The target is ClpS, the bacterial ATP-dependent Clp protease adapter protein.

Target sequence: MTTPVATEQTQVEPTGAELGAEDRPWQTVVWNDPVNLMSYVTYVFQKLFGYSRDHATKLMLDVHHKGRAIVSSGSKEKVEADVTRLHAAGLWATMEQP

Starting nanobody, numbered sequentially rather than by an antibody scheme: QVQLVESGGGLVQPGGSLRLSCAASGFTISYYIMGWFRQDPGKEREFVAALIVRAGSTAYADSVKGRFTISRDNAKNTLYLQMNNPKPEDTAVYYCARIWAFYAGRDYASADYWGQGTQVTVSS

Structure prediction before any mutation:
Amino acid sequence: MTTPVATEQTQVEPTGAELGAEDRPWQTVVWNDPVNLMSYVTYVFQKLFGYSRDHATKLMLDVHHKGRAIVSSGSKEKVEADVTRLHAAGLWATMEQP
Amino acid sequence: QVQLVESGGGLVQPGGSLRLSCAASGFTISYYIMGWFRQDPGKEREFVAALIVRAGSTAYADSVKGRFTISRDNAKNTLYLQMNNPKPEDTAVYYCARIWAFYAGRDYASADYWGQGTQVTVSS
């Protein structure tokens, strides 16, 4: 009866499920769409994430040829912001936690 | 808790119109891709339409393009499907959904939350 399980981890927010689900990185996913030009997608990746042209181009080609690419990762809050900015740019983005 | 509640289904004549509504609670739709799906008995759910709620960008299945319009009212946290010129093959249970995977070239999407569905019947 003395299991404050939520407080046994080193984090500020102890949980009963010692598996800190919120500690696993989130991923931002961009999906292919028929409207946006490849050059525009590359530009958005460079503008929003500061990627080199080569890196942004590789991600865009993954979106175009594989149907999707993981374009950023991090905390839930960071990925939520990334998704929001991608949506504002008209790109089809979602978030997931592996 | 996330809930999606569809309404507005019913009987409609071919060539008429019908508007479906989906009231969302437990989250704010403006941060997500939202969509409509439909299902005939004994078949898998079929993608109908998707919307990037924040930007207003849309995608439609070829079978409904030009006839159906997805939209929203952010103040009411509500998604809509305007069904114009419905055909008998549009008869189905229609589901509102929050999309988590989207493949535009295959008219494929999947969702992490679904409504209970609303029946639409287009008389022949």
């Amino acid at each position: 009866m003395t299991t404050p399980v939520a407080t046994e981890q080193t984090q500020v927010e102890p949980t009963g499920a010692e598996l800190g689900a919120e500690d696993r990185p989130w991923q931002t996913v961009v999906w292919n769409d028929p409207v946006n030009l490849m050059s525009y997608v590359t530009y958005v990746f460079q503008k929003l994430f500061g990627y080199s042209r080569d890196h942004a181009t590789k991600l865009m080609l993954d979106v175009h040829h594989k149907g999707r690419a993981i374009v950023s990762s991090g905390s839930k809050e960071k990925v939520e912001a990334d998704v929001t900015r991608l949506h504002a740019a008209g790109l089809w983005a979602t978030m997931e936690q592996p | 808790q996330v809930q999606l509640v569809e309404s507005g289904g019913g009987l409609v004549q071919p060539g008429g119109s019908l508007r479906l509504s989906c009231a969302a609670s437990g989250f704010t739709i403006s941060y997500y891709i939202m969509g409509w799906f439909r299902q005939d008995p004994g078949k898998e759910r079929e993608f109908v339409a998707a919307l990037i709620v924040r930007a207003g960008s849309t995608a439609y299945a070829d079978s409904v393009k030009g006839r159906f319009t997805i939209s929203r009212d952010n103040a009411k946290n509500t998604l809509y499907l305007q069904m114009n010129n419905p055909k008998p093959e549009d008869t189905a249970v229609y589901y509102c959904a929050r999309i988590w995977a989207f493949y535009a070239g295959r008219d494929y999407a999947s969702a992490d939350y679904w409504g209970q569905g609303t029946q639409v019947t287009v008389s022949s």

Every structure and every effect on binding described here is a computed prediction, not a measurement.

Round 1 makes two mutations in the binder, I52V and Y103F. I52, in CDR2, rests against the target's H87 and W92, while Y103, in CDR3, lies against the target's W31 and G67. True or false: the variant and the starting design are predicted to bind about equally?

Prediction: False; the variant binds far worse. It has no reliable placement on ClpS. Both mutations trim a contacting side chain, one by a carbon and one by a hydroxyl, and either could be responsible. The starting sequence remains our working design.

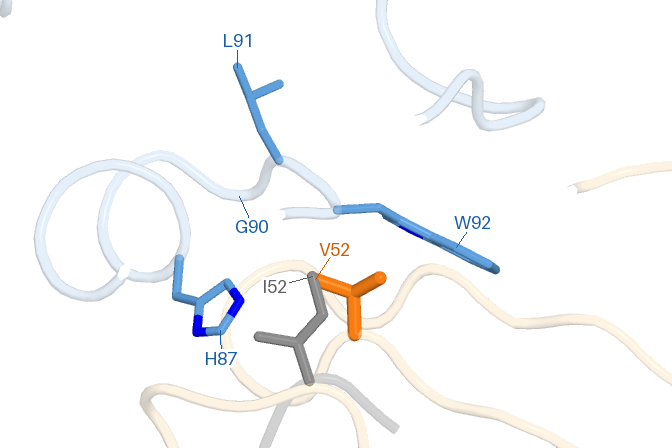
I52V, with the old side chain in gray, the new one in orange, and target residues H87, G90, L91 and W92 in blue. These views use one predicted model apiece and draw its polar contacts as dashes; a bond that most other predictions lack is treated as absent in the text.

Round 2 tries F102Y in CDR3, where the phenylalanine touches two target tryptophans, W31 and W92. Does it cost any predicted binding?

Prediction: Yes, a great deal, and the binder's position becomes uncertain. The added hydroxyl may be hard to accommodate in this version of the interface, but there are no dependable contacts to confirm that.

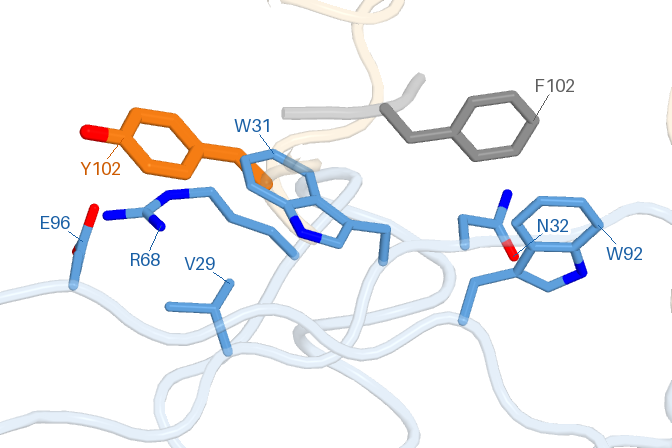
F102Y overlaid on the earlier pose, near target residues including W31, N32 and W92.

Round 3 tests I52L, changing the binder isoleucine that leans on the target's H87 and W92. Is the binder expected to attach better than before?

Prediction: No, it attaches far less well. No convincing complex emerges. Leucine is the same size as isoleucine but branches at a different carbon, so shape seems to matter, at least with these neighbors around it.

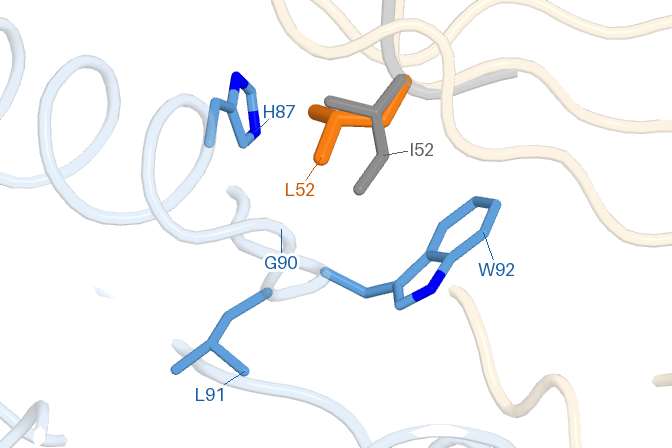
I52L overlaid on the earlier pose, with target residues H87, G90, L91 and W92.

Round 4 moves to CDR1 with Y31S. The tyrosine only grazes V83, T84 and H87 on a target helix. Does the variant gain or lose predicted affinity?

Prediction: It gains a great deal. The serine keeps a faint touch on the target's H87, and the binder's I52 now also packs against the target's G90. Removing a bulky ring that made little contact may let CDR2 settle more snugly. Y31S joins the working design.

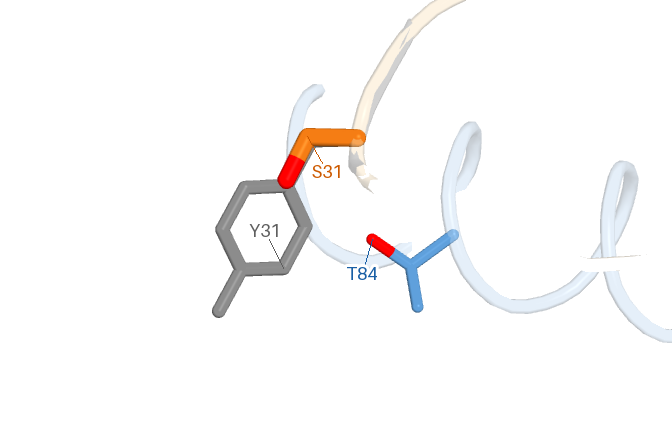
Y31S beside target residue T84.

Round 5 pairs A55E with T58L in CDR2. A55 brushes the target's H87 and G90, and T58 just reaches its W92. The claim is that the variant and the working design bind about equally in the model. True or false?

Prediction: False; the variant binds far worse, and its pose cannot be trusted. A charged glutamate may be costly to bury at position 55, or the larger leucine may disturb the loop. The pair leaves this unresolved.

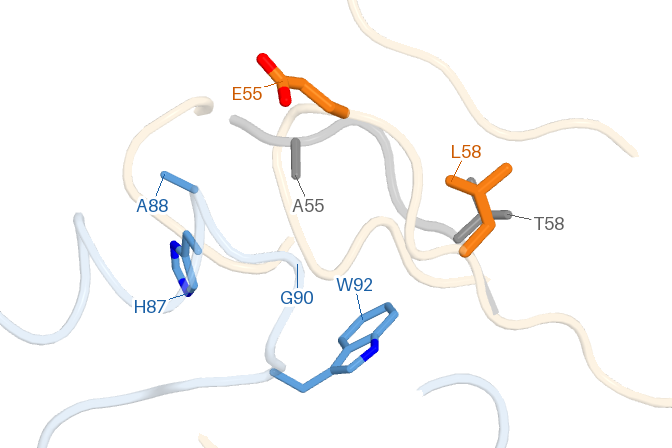
A55E and T58L overlaid on the earlier pose, with target residues H87, A88, G90 and W92.

Round 6 makes A101W in CDR3, where the alanine sits against the target's W31. Is there a predicted cost in binding?

Prediction: Yes, a large one. The new tryptophan still packs against the target's W31, so the contacts alone don't explain the loss. It finds no additional partner, and its bulk may simply be awkward here.

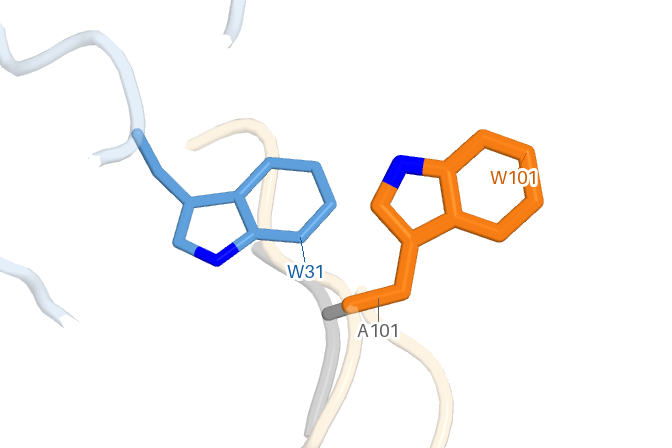
A101W beside target residue W31.

Round 7 combines I52L and A55V in CDR2. In the working design, I52 contacts the target's H87, G90, L91 and W92, while A55 skims H87 and G90. Should we expect the binder to attach better?

Prediction: Yes, it attaches better. L52 keeps those target partners except L91, and V55 reaches the target's A88. The binder's S57 now rests on the target's W92, while the binder's R54 loses its packing against the target's T84.

Valine plausibly adds a useful nonpolar contact with the helix, though this round cannot divide the credit. I52L fared badly in round 3, without Y31S or A55V, so its effect appears to depend on context. Both mutations are carried forward.

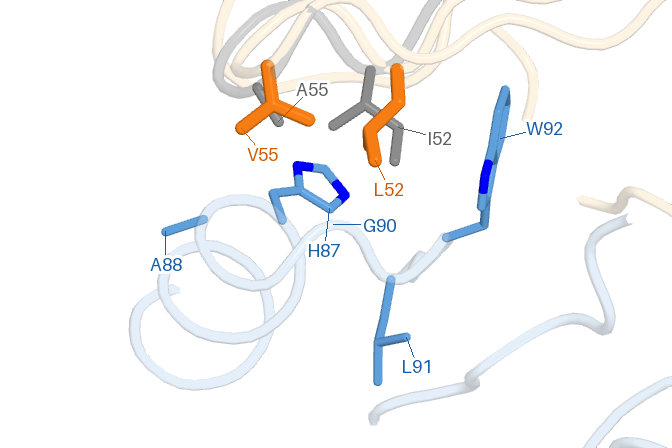
I52L and A55V with target residues H87, A88, G90, L91 and W92.

Round 8 tries W100M in CDR3. The tryptophan's backbone forms a hydrogen bond to T94, on a target strand. Does modelled affinity rise or fall?

Prediction: It falls sharply. The binder shifts, and M100 lies against the target's E80 without that hydrogen bond. Binder residues Y32, I33 and L52 pick up the target's T84, H87 and L91, respectively, while binder residues R54, V55 and A101 let go of its H87, A88 and W31. Although the bond came from the backbone, a rigid ring may have helped hold that backbone in place.

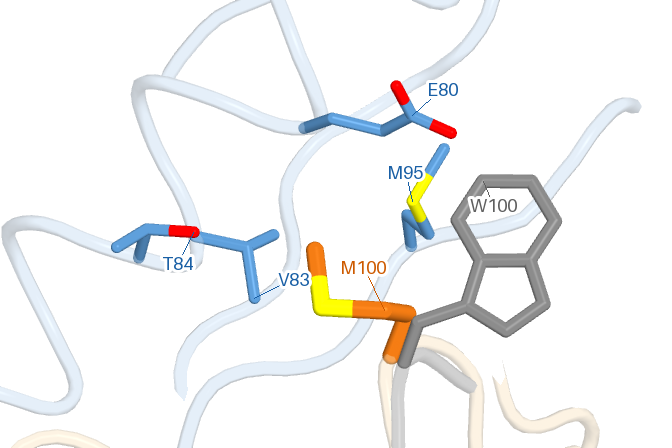
W100M, with the earlier binder overlaid on the new pose, near target residues E80, V83, T84 and M95.

Round 9 brings together R54L in CDR2 and F102Y in CDR3. R54 lies against the target's H87 and A88, and F102 against its W31 and W92. True or false: predicted binding stays about level with the working design?

Prediction: False; the variant binds better. Both positions keep their partners, so the contacts offer no clear explanation. Leucine may suit the helix surface better than a long, charged arginine, but neither mutation is isolated here. F102Y, so damaging in round 2, is at least tolerated in this setting. Both enter the working design.

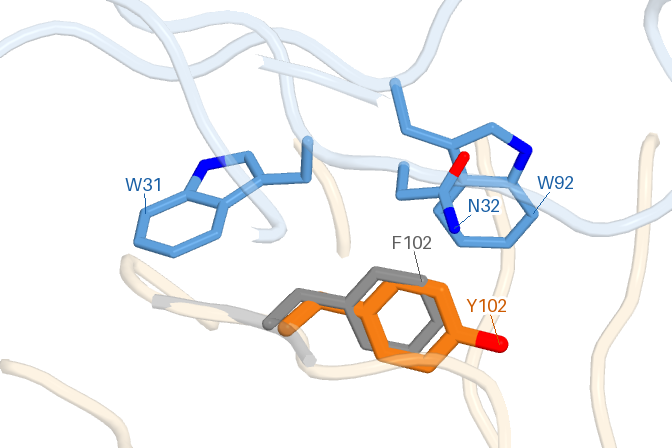
F102Y with target residues W31, N32 and W92.

Round 10 makes S57R in CDR2 and W100F in CDR3. S57 touches the target's W92, and W100 makes the backbone hydrogen bond to its T94. Do we give up any predicted binding?

Prediction: No, binding holds about steady. R57 trades the W92 contact for hydrogen bonds to the target's N36 and the backbone of its G90, and also packs against G90. F100 keeps the bond to T94, which fits the idea that an aromatic ring supports it. With no clear gain, the working design stays unchanged.

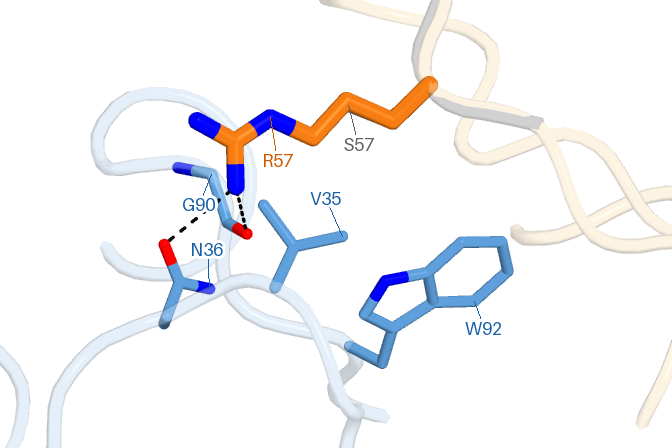
S57R with target residues V35, N36, G90 and W92.

Round 11 tests I33V in CDR1 with S57E in CDR2. Both original residues sit against the target's W92. Does the modelled binder attach more tightly afterward?

Prediction: No, it attaches far less well and finds no dependable pose. Valine may leave a gap beside the target's tryptophan, or glutamate may bring an unwelcome negative charge near the ring.

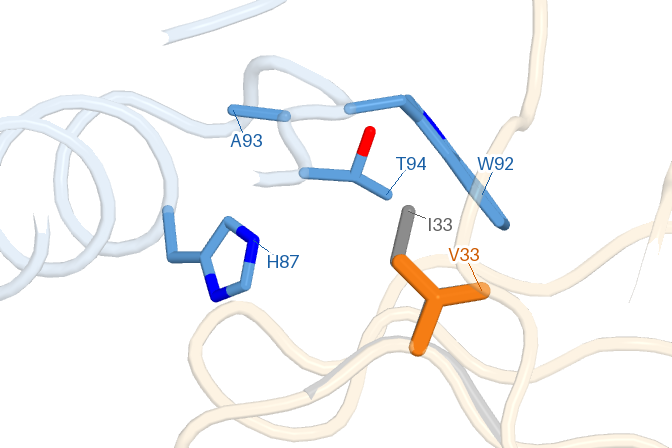
I33V overlaid on the earlier pose, with target residues H87, W92, A93 and T94.

Round 12 makes L52I and T58A in CDR2. L52 contacts the target's H87, G90 and W92, while T58 has only a glancing contact with W92. Is predicted affinity gained or lost?

Prediction: Neither; it is roughly conserved. I52 keeps those partners and adds the target's L91, and A58 still grazes its W92. Position 52 now seems to accept either isomer, which hints that A55V mattered more in round 7. The working design keeps L52 and T58.

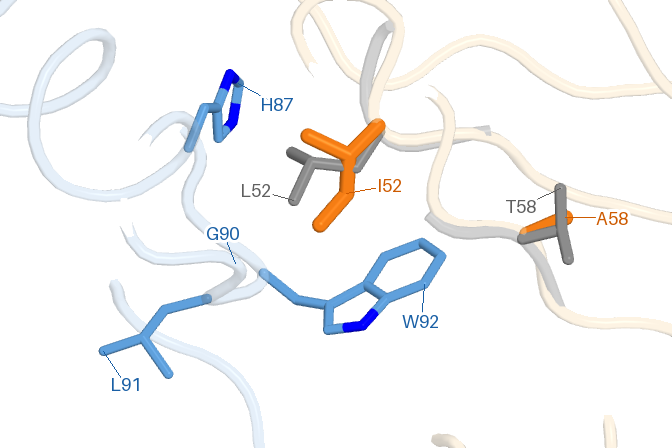
L52I and T58A, with the earlier binder overlaid on the new pose, near target residues H87, G90, L91 and W92.

Round 13 pairs L52Q with S57R. Both original CDR2 residues touch the target's W92, and L52 also meets its H87 and G90. The claim is that computed binding is about unchanged. True or false?

Prediction: False; the variant binds far worse, with no reliable placement. Because S57R was tolerated in round 10, suspicion falls on glutamine, which puts a polar amide where a hydrocarbon side chain was packed.

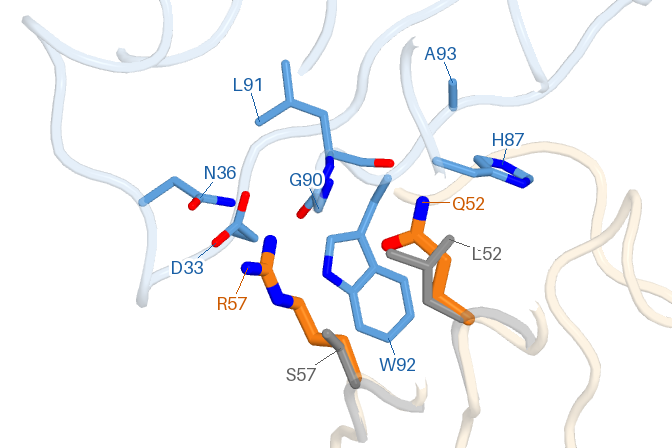
L52Q and S57R overlaid on the earlier pose, near target residues including N36, H87, G90 and W92.

Round 14 introduces Y32D and I33E in CDR1. Y32 lightly touches the target's H87, and I33 presses against its W92. Does the pair cost any predicted binding?

Prediction: Yes, a lot, and the complex is too uncertain to read contacts from. Two neighboring carboxylates probably favor water over this partly aromatic surface, and replacing I33 also removes a nonpolar partner for the target's W92.

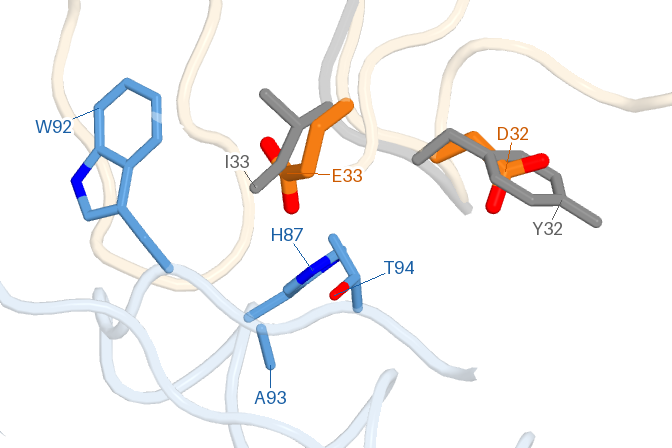
Y32D and I33E overlaid on the earlier pose, with target residues H87, W92, A93 and T94.

Round 15 tests S57R alone, replacing the binder serine that rests on the target's W92. Is attachment predicted to improve?

Prediction: No, it is about as before. Arginine again packs against the target's G90 and hydrogen bonds to that residue's backbone and to the target's N36. Those bonds may only repay the lost W92 contact and the cost of pinning down a flexible, well-hydrated side chain. The mutation is not kept, but it strengthens the case against L52Q in round 13.

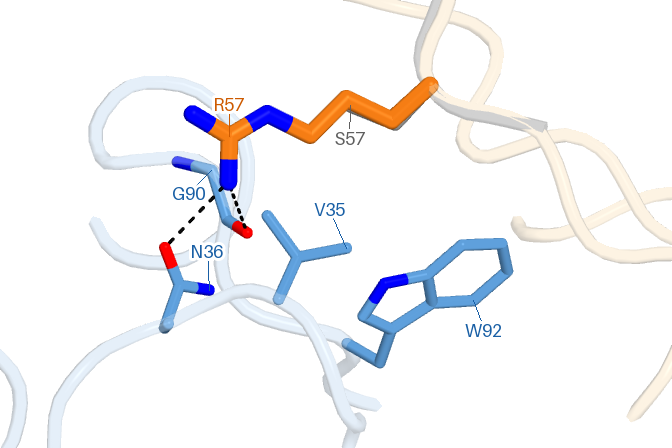
S57R with target residues V35, N36, G90 and W92.

Round 16 makes I33W in CDR1 and T58F in CDR2. I33 sits against the target's W92, which T58 scarcely reaches. Does the variant gain or lose affinity in the model?

Prediction: It loses heavily, and no trustworthy pose remains. Aromatic rings can pack well against tryptophan, but they need room. One or both of these may crowd a site that other binder residues already fill.

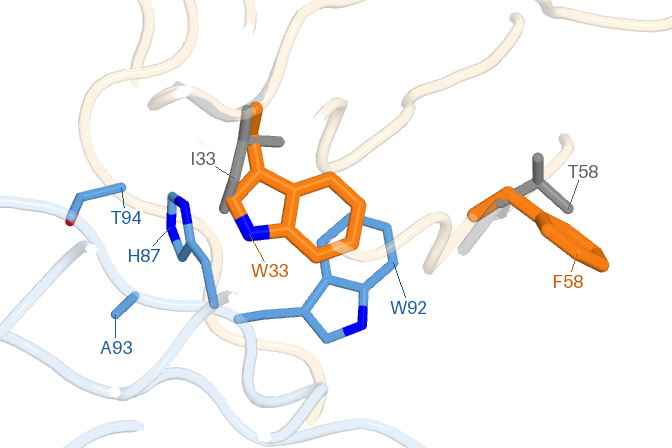
I33W and T58F overlaid on the earlier pose, with target residues H87, W92, A93 and T94.

Round 17 combines L52N in CDR2 with Y102P in CDR3. L52 meets the target's H87, G90 and W92, and Y102 spans its W31 and W92. True or false: the variant is expected to bind about as well as the working design?

Prediction: False; it binds far worse and cannot be placed with confidence. Asparagine makes position 52 polar, while proline removes an aromatic ring and constrains the CDR3 backbone. Either could be enough.

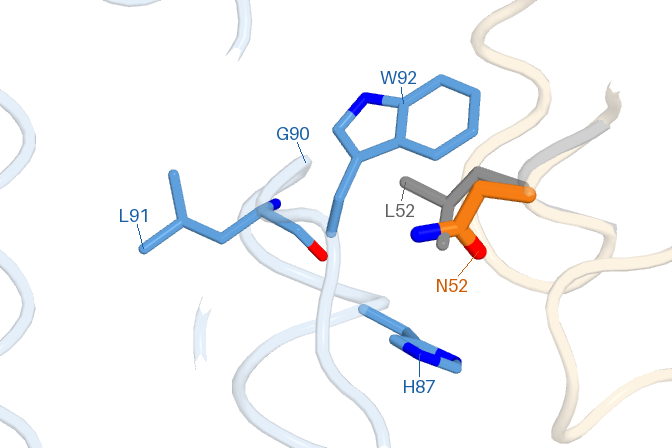
L52N overlaid on the earlier pose, with target residues H87, G90, L91 and W92.

Round 18 tries D107G in CDR3, where the aspartate has no consistent contact with ClpS. Is any predicted binding lost?

Prediction: No, binding holds at about the same level. Glycine makes no lasting contact either, suggesting that this side chain matters little to the interface. The working design keeps D107.

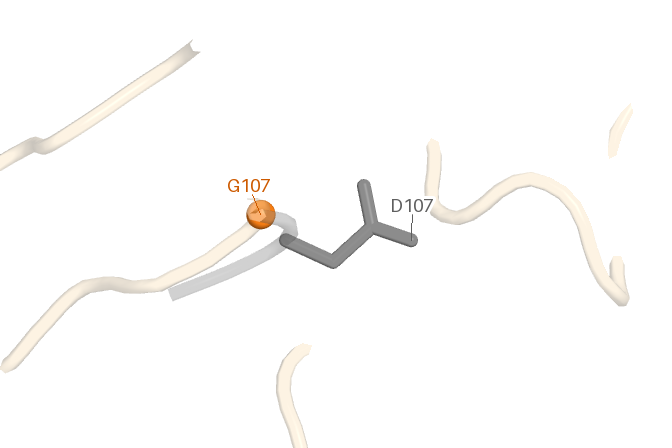
D107G, with no target residue close enough to be drawn.

The best design overall is the one from round 9. It carries Y31S, I52L, R54L, A55V and F102Y, has a confidently modelled interface, and is predicted to bind far better than the starting nanobody.

Final sequence: QVQLVESGGGLVQPGGSLRLSCAASGFTISSYIMGWFRQDPGKEREFVAALLVLVGSTAYADSVKGRFTISRDNAKNTLYLQMNNPKPEDTAVYYCARIWAYYAGRDYASADYWGQGTQVTVSS

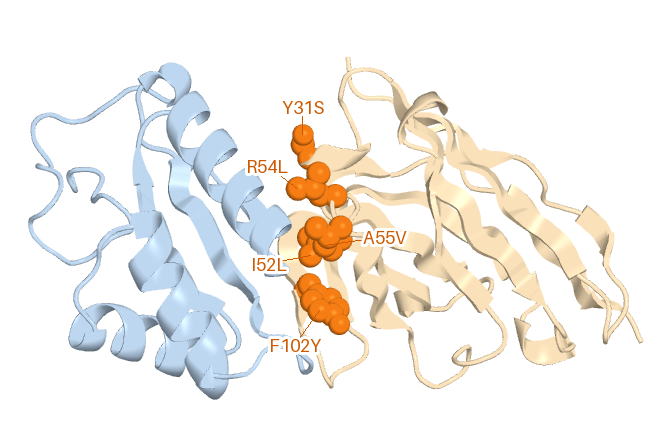
The whole final complex, with ClpS in pale blue, the binder in pale orange, and the side chains that differ from the start as orange spheres.

So what does ClpS want from a binder? The predictions favor close, mostly nonpolar packing around the target's W92, supplied by binder residues I33, A50, L52, S57, A59 and Y102. Position 52 suits leucine or isoleucine, depending on its neighbors. Position 33 is best left as isoleucine, although its replacements were only tested in pairs. Along the target helix bearing H87 and A88, the favored binder has a small serine at 31 and aliphatic side chains at 54 and 55.

In CDR3, the predictions favor an aromatic residue at 100, whose backbone bonds to the target's T94, followed by a small alanine at 101 and aromatic rings at 102 and 103 against the target's W31. They disfavor methionine at 100 and tryptophan at 101. With less certainty, paired mutations warn against polar amides at 52, acidic residues at 32, 33, 55 and 57, and large rings at 33 and 58. Extra hydrogen bonds from position 57 bring no predicted gain, and a mutation that fares badly in one background can be worth trying again once the rest of the interface has changed.